Student: The target is a DUF1905 domain-containing protein from Actinomycetes: MAEKSALQFDARLRVAPEAASWTVFDVPGSRAFFGTGRPVRVTGTIDDQPVAITLMPIGNGAHVGPVKAATRAALGKAAGDLVRVRLNGPVA

The starting nanobody is: QLQLVESGGGLVQAGGSMRLSCAASGTITDYIMGWHRQAPGKQRELVAKILYGYIEYDDSVKGRFTISRDNTKNTVYLQMNSLKVEDTAVYYCAAYDVYRARWAYWGQGTQVTVSS

How does it sit?

Tutor: Numbering each chain sequentially, without an antibody scheme, binder I32 in CDR1 and K49, L51, Y54 and E56 in CDR2 surround target W22. CDR3 lies mainly along the target loop from P17 to A20. All structures and binding effects here are computed, and only experiments could confirm them.

Student: Binder D30 in CDR1 grazes target P39, while K49 rests on target W22 and hydrogen-bonds to the A20 backbone. Will D30I+K49V let the binder engage more strongly?

Tutor: No, less strongly in the prediction, so the start remains the parent sequence. No reliable pose emerges. Valine cannot make lysine's hydrogen bond, but either swap could be responsible.

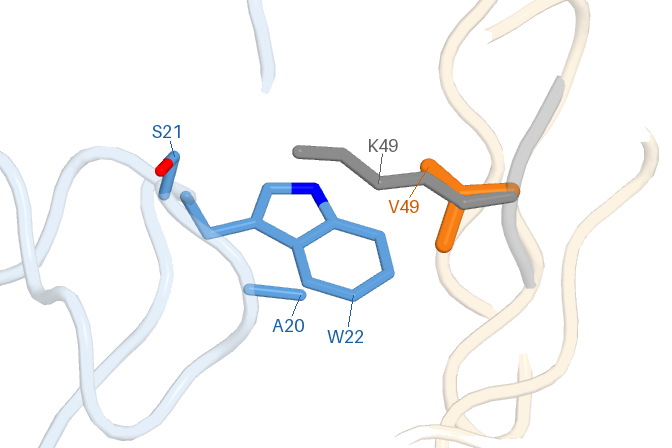
K49V laid onto the parent's pose near target A20, S21 and W22, with the old side chain gray, the new one orange and target residues blue. The close-ups each come from a single predicted structure, whose polar contacts are dashed; some don't hold up in repeat predictions, and the text doesn't count them.

Student: Binder L51 touches target W22 and M56. Judge the L51F design: does binding drop?

Tutor: No, predicted binding climbs sharply, and this becomes the parent sequence. F51 keeps both contacts and adds target P39 and T54. The broad aromatic ring probably fills this largely nonpolar patch better than leucine.

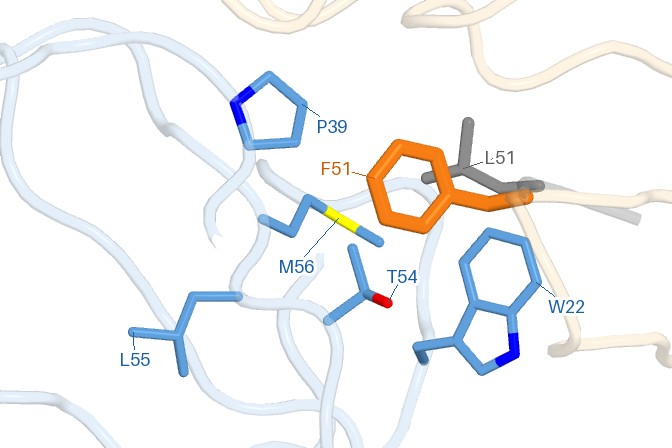
L51F among target W22, P39, T54 and M56.

Student: Binder K49 holds target A20 and W22, and Y96 in CDR3 lies against target E18 and A20, bonding to the P17 backbone. Should K49W+Y96W count as a gain-of-binding design?

Tutor: No, it is predicted to lose binding heavily. The binder cannot be placed with confidence. Two bulky rings may crowd the loop and forfeit its hydrogen bonds, though their effects cannot be separated.

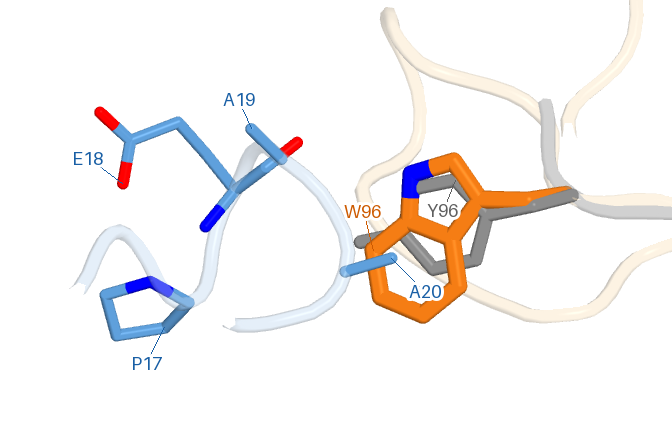
Y96W laid onto the parent's pose beside target P17 through A20.

Student: Binder G53 in CDR2 only brushes target K68. Is binding lost with G53E?

Tutor: No, it's predicted to be preserved, and the parent sequence stays. E53 forms a salt bridge with target R41 and hydrogen bonds with T54. The cost of stripping water from the charge may cancel their benefit.

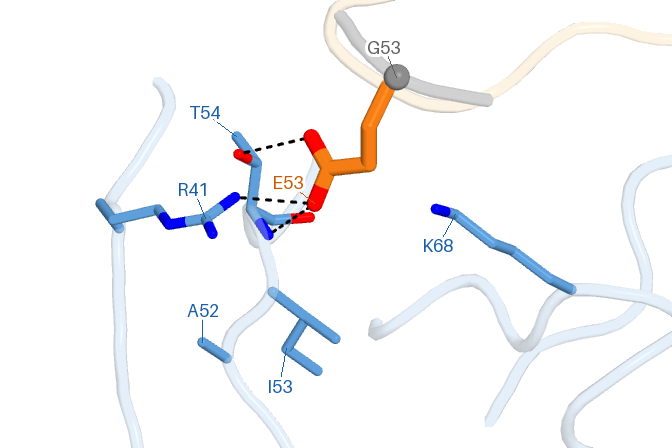
G53E near target R41, T54 and K68.

Student: How does Y96K, replacing the tyrosine against target P17, E18 and A20, change affinity?

Tutor: It probably lowers it greatly, by the prediction. K96 bonds to the target E18 backbone, but the P17 bond and the ring's packing disappear, as does binder E56's bond to target W22. Flexible lysine seems to support this loop poorly.

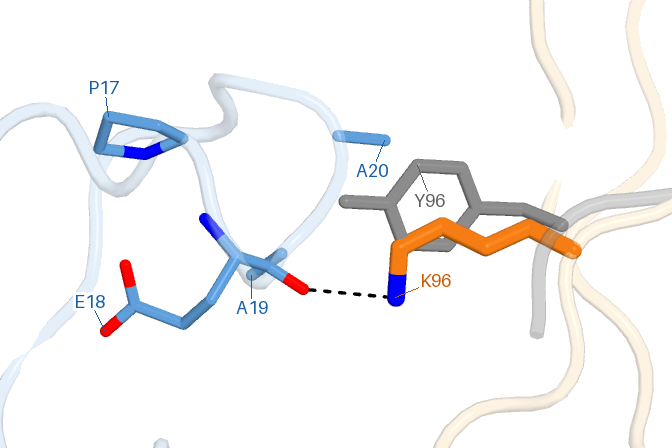
Y96K beside target P17 through A20.

Student: Binder V98 in CDR3 now touches target P57. Will V98L make the binder engage more strongly?

Tutor: Yes, more strongly as modelled, and the swap joins L51F in the parent sequence. L98 reaches target A19 and M56 as well as P57, so its extra length plausibly bridges two nonpolar surfaces. Binder Y96 also gains a bond to the target E18 backbone.

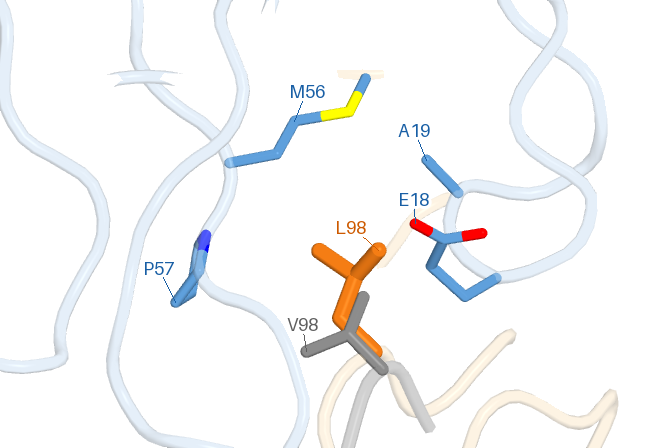
V98L among target E18, A19, M56 and P57.

Student: Y96R+L98G replaces that leucine and the tyrosine bonded to target P17 and E18. Does binding drop?

Tutor: No, computed binding holds steady, and the parent sequence is unchanged. R96 keeps both backbone bonds. G98 makes little contact, but binder I32 picks up target A19 and M56, perhaps compensating.

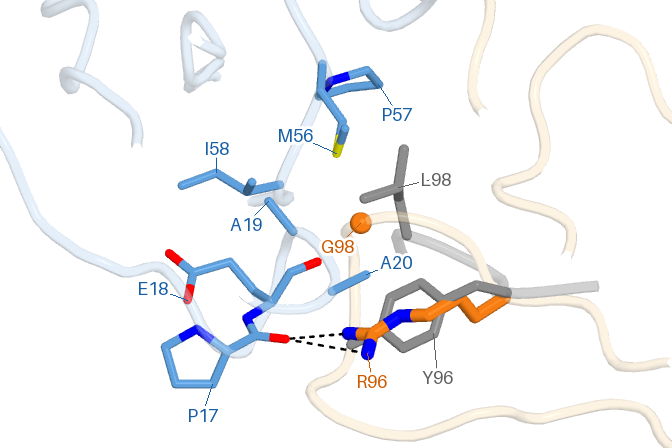
Y96R+L98G with target P17 through A20 and M56 through I58.

Student: Should Y96R alone, replacing the same loop-bound tyrosine, be considered a gain of binding?

Tutor: No, it loses a great deal of predicted binding. R96 holds target P17 and A20 but not E18, and binder L98 leaves target A19. Arginine's effect therefore depends on position 98, where glycine may give it room to settle.

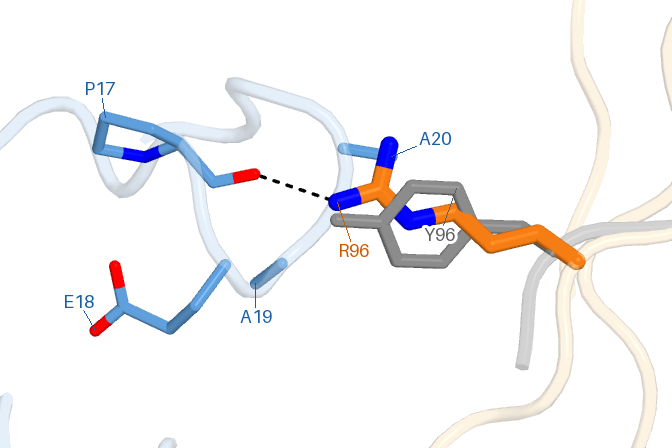
Y96R beside target P17 through A20.

Student: Binder Y54 lies against target W22, T54, P66 and K68, bonding to the T54 backbone. Is binding lost with Y54W?

Tutor: Yes, modelled binding declines. W54 adds target A52 and I53 and trades the T54 backbone bond for one to P66. It touches more, so the contacts don't readily explain the loss.

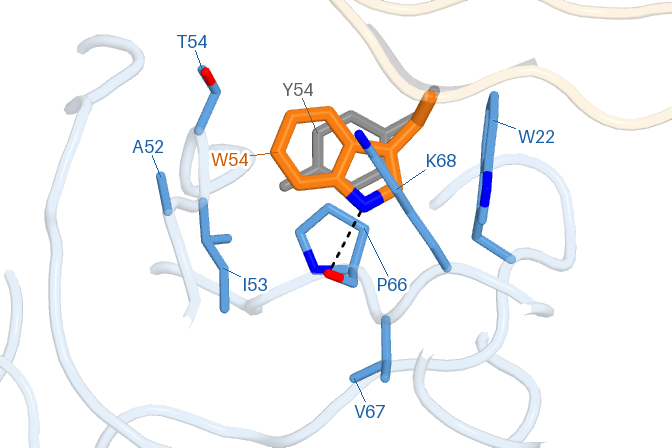
Y54W among target W22, A52, I53, T54, P66 and K68.

Student: Binder I32 touches target A20 and W22, and Y52 in CDR2 covers target P39 and T54. How does I32V+Y52P change affinity?

Tutor: The prediction is that it probably lowers it. V32 keeps its partners, while P52 makes a backbone hydrogen bond to target T54 but loses the ring's packing. Proline may also strain CDR2, although neither swap is isolated.

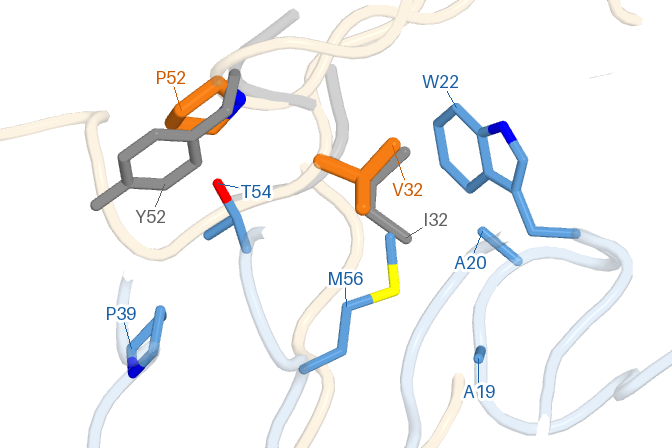
I32V+Y52P near target A20, W22, P39 and T54.

Student: Binder D30 now forms a salt bridge with target R38 and, like binder Y52, touches target P39. Will D30W+Y52S strengthen engagement?

Tutor: No, engagement is expected to be far weaker, and there is no trustworthy pose to inspect. Trading a salt bridge for a bulky ring is one possible cause.

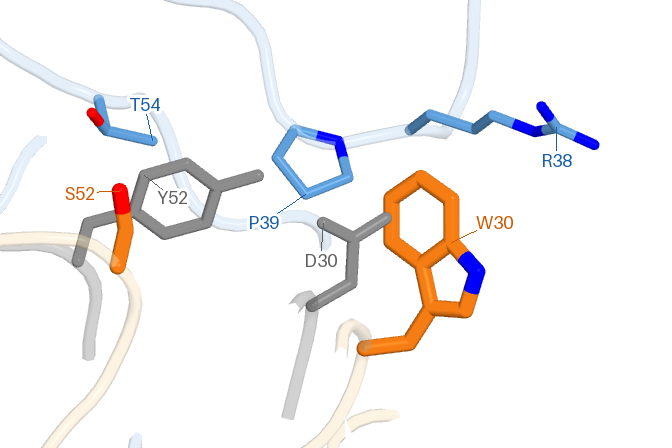
D30W+Y52S near target R38, P39 and T54.

Student: Judge G53W, at the glycine that skims target K68: does binding drop?

Tutor: Yes, it drops steeply in the prediction. W53 leans on target R41. Since glutamate is tolerated here, the trouble is probably a large ring that offers arginine no opposite charge.

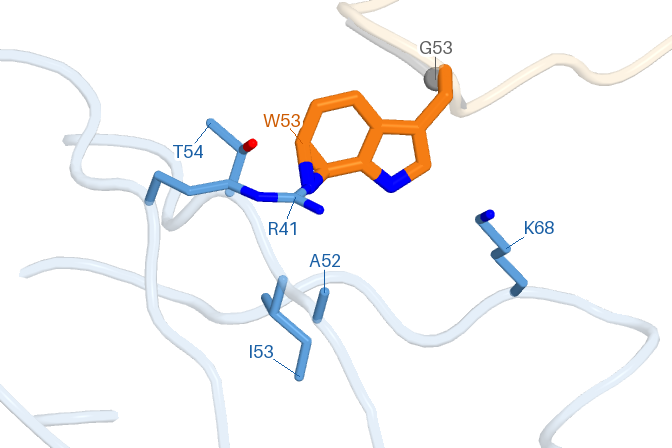
G53W near target R41, T54 and K68.

Student: Binder F51 covers target W22, P39, T54 and M56, while Y99 in CDR3 touches target P57 and bonds to the G37 backbone. Is F51R+Y99L a gain-of-binding design?

Tutor: No, the computed loss is large. R51 bonds to the target P57 backbone but gives up P39 and T54, and L99 finds no lasting contact. Charge in a nonpolar patch and the missing tyrosine could both contribute.

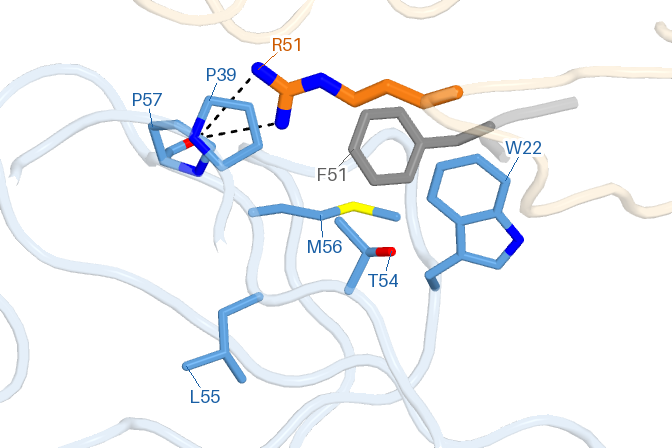
F51R among target W22, P39, T54, M56 and P57.

Student: Binder G53 still hardly reaches target K68, and L98 sits on target A19, M56 and P57. Is binding lost with G53E+L98N?

Tutor: No, it's predicted to be gained, and both swaps enter the parent sequence. E53 pairs with target R41, bonds to T54, and touches I53 and K68. N98 bonds to the target E18 backbone and meets I58, while binder I32 takes over target A19 and M56. G53E is neutral in an earlier parent and L98N never appears alone, so the two may cooperate.

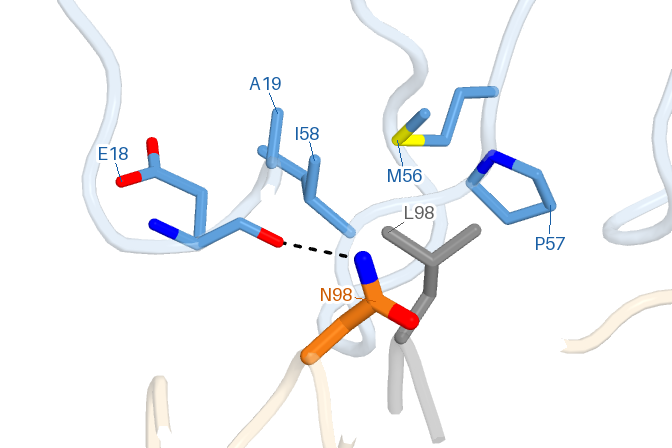
L98N among target E18, A19, M56, P57 and I58.

Student: Binder I32 now nestles among target A19, A20, W22 and M56. What does I32F do to affinity?

Tutor: It probably lowers it a lot, as modelled. F32 loses target W22 while keeping the other three, suggesting that the ring fits this space poorly.

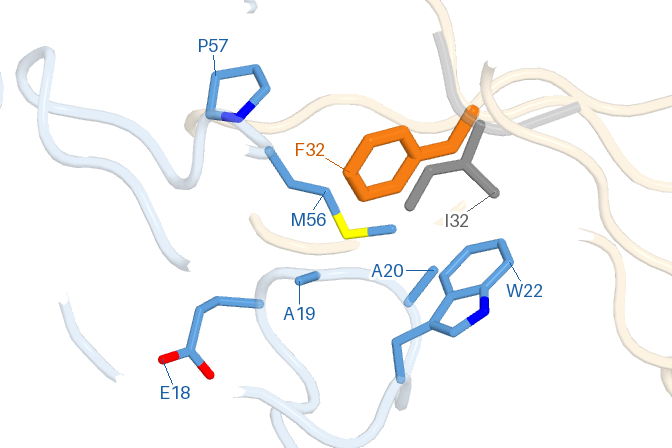
I32F among target A19, A20, W22 and M56.

Student: Binder E56 touches target W22 and hydrogen-bonds to it. Will E56Y let the binder engage more strongly?

Tutor: No, about as strongly in the prediction, so the parent sequence stays. Y56 scarcely meets target W22, which suggests that the glutamate's bond is dispensable here.

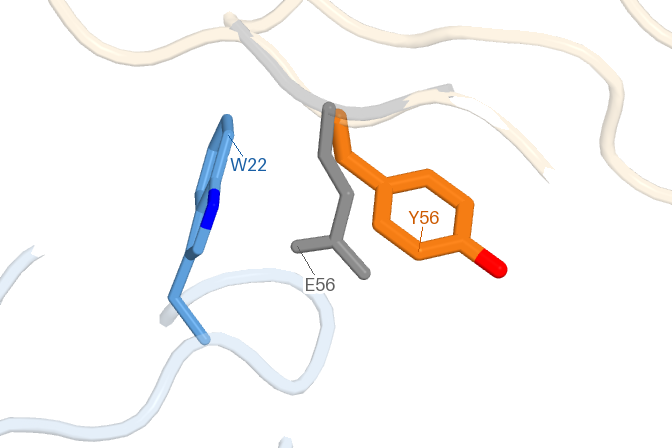
E56Y beside target W22.

Student: Binder Y52 covers target P39 and T54, and Y54 touches target W22 and K68 while bonding to the T54 and P66 backbones. Judge Y52S+Y54M: does binding drop?

Tutor: No, predicted binding holds steady, and the swaps are not kept. S52 hydrogen-bonds to target T54, and M54 lies against target W22, P66, V67 and K68. Together these may offset the lost tyrosine contacts.

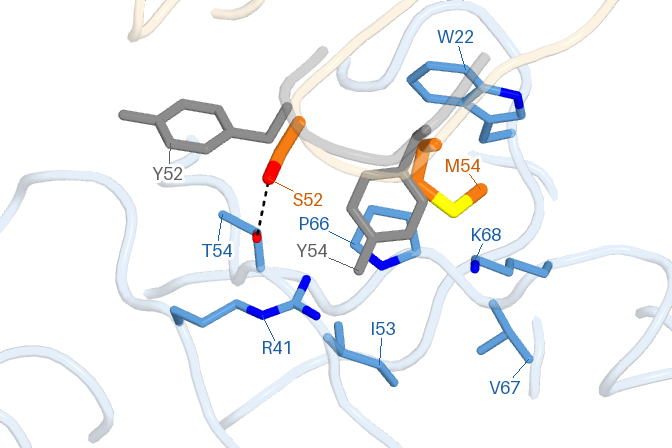
Y52S+Y54M near target W22, T54, P66, V67 and K68.

Student: Which design ranks best overall?

Tutor: The one carrying L51F+G53E+V98N relative to the start, with far better predicted binding and a confidently modelled interface: QLQLVESGGGLVQAGGSMRLSCAASGTITDYIMGWHRQAPGKQRELVAKIFYEYIEYDDSVKGRFTISRDNTKNTVYLQMNSLKVEDTAVYYCAAYDNYRARWAYWGQGTQVTVSS

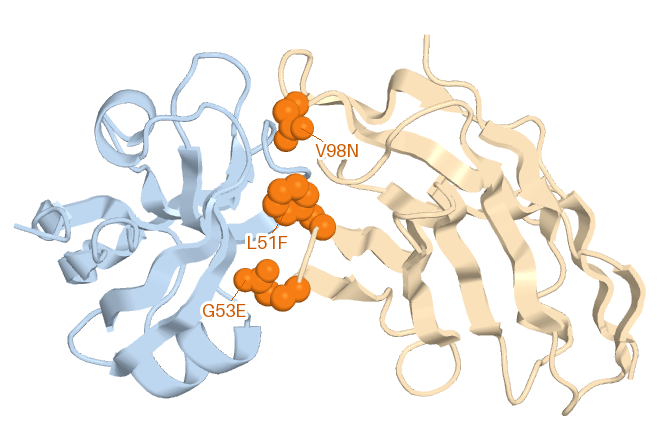
The whole final complex, with the target pale blue, the binder pale orange and side chains that differ from the start as orange spheres.

Student: What does this target want from a binder?

Tutor: The predictions favor close nonpolar packing around target W22 and M56, with phenylalanine at binder position 51 and isoleucine at 32. They favor binder Y96 against the target's P17 to A20 loop. At 98, leucine beats valine, and asparagine does better still when paired with E53, which faces target R41. Binder D30 and K49 seem worth keeping for their polar contacts, though that evidence comes only from double swaps.

There is latitude at binder position 56, and 52 and 54 accept serine and methionine together. The predictions disfavor phenylalanine at 32, tryptophan at 53 or 54, and a positive charge at 96, except for arginine accompanied by G98.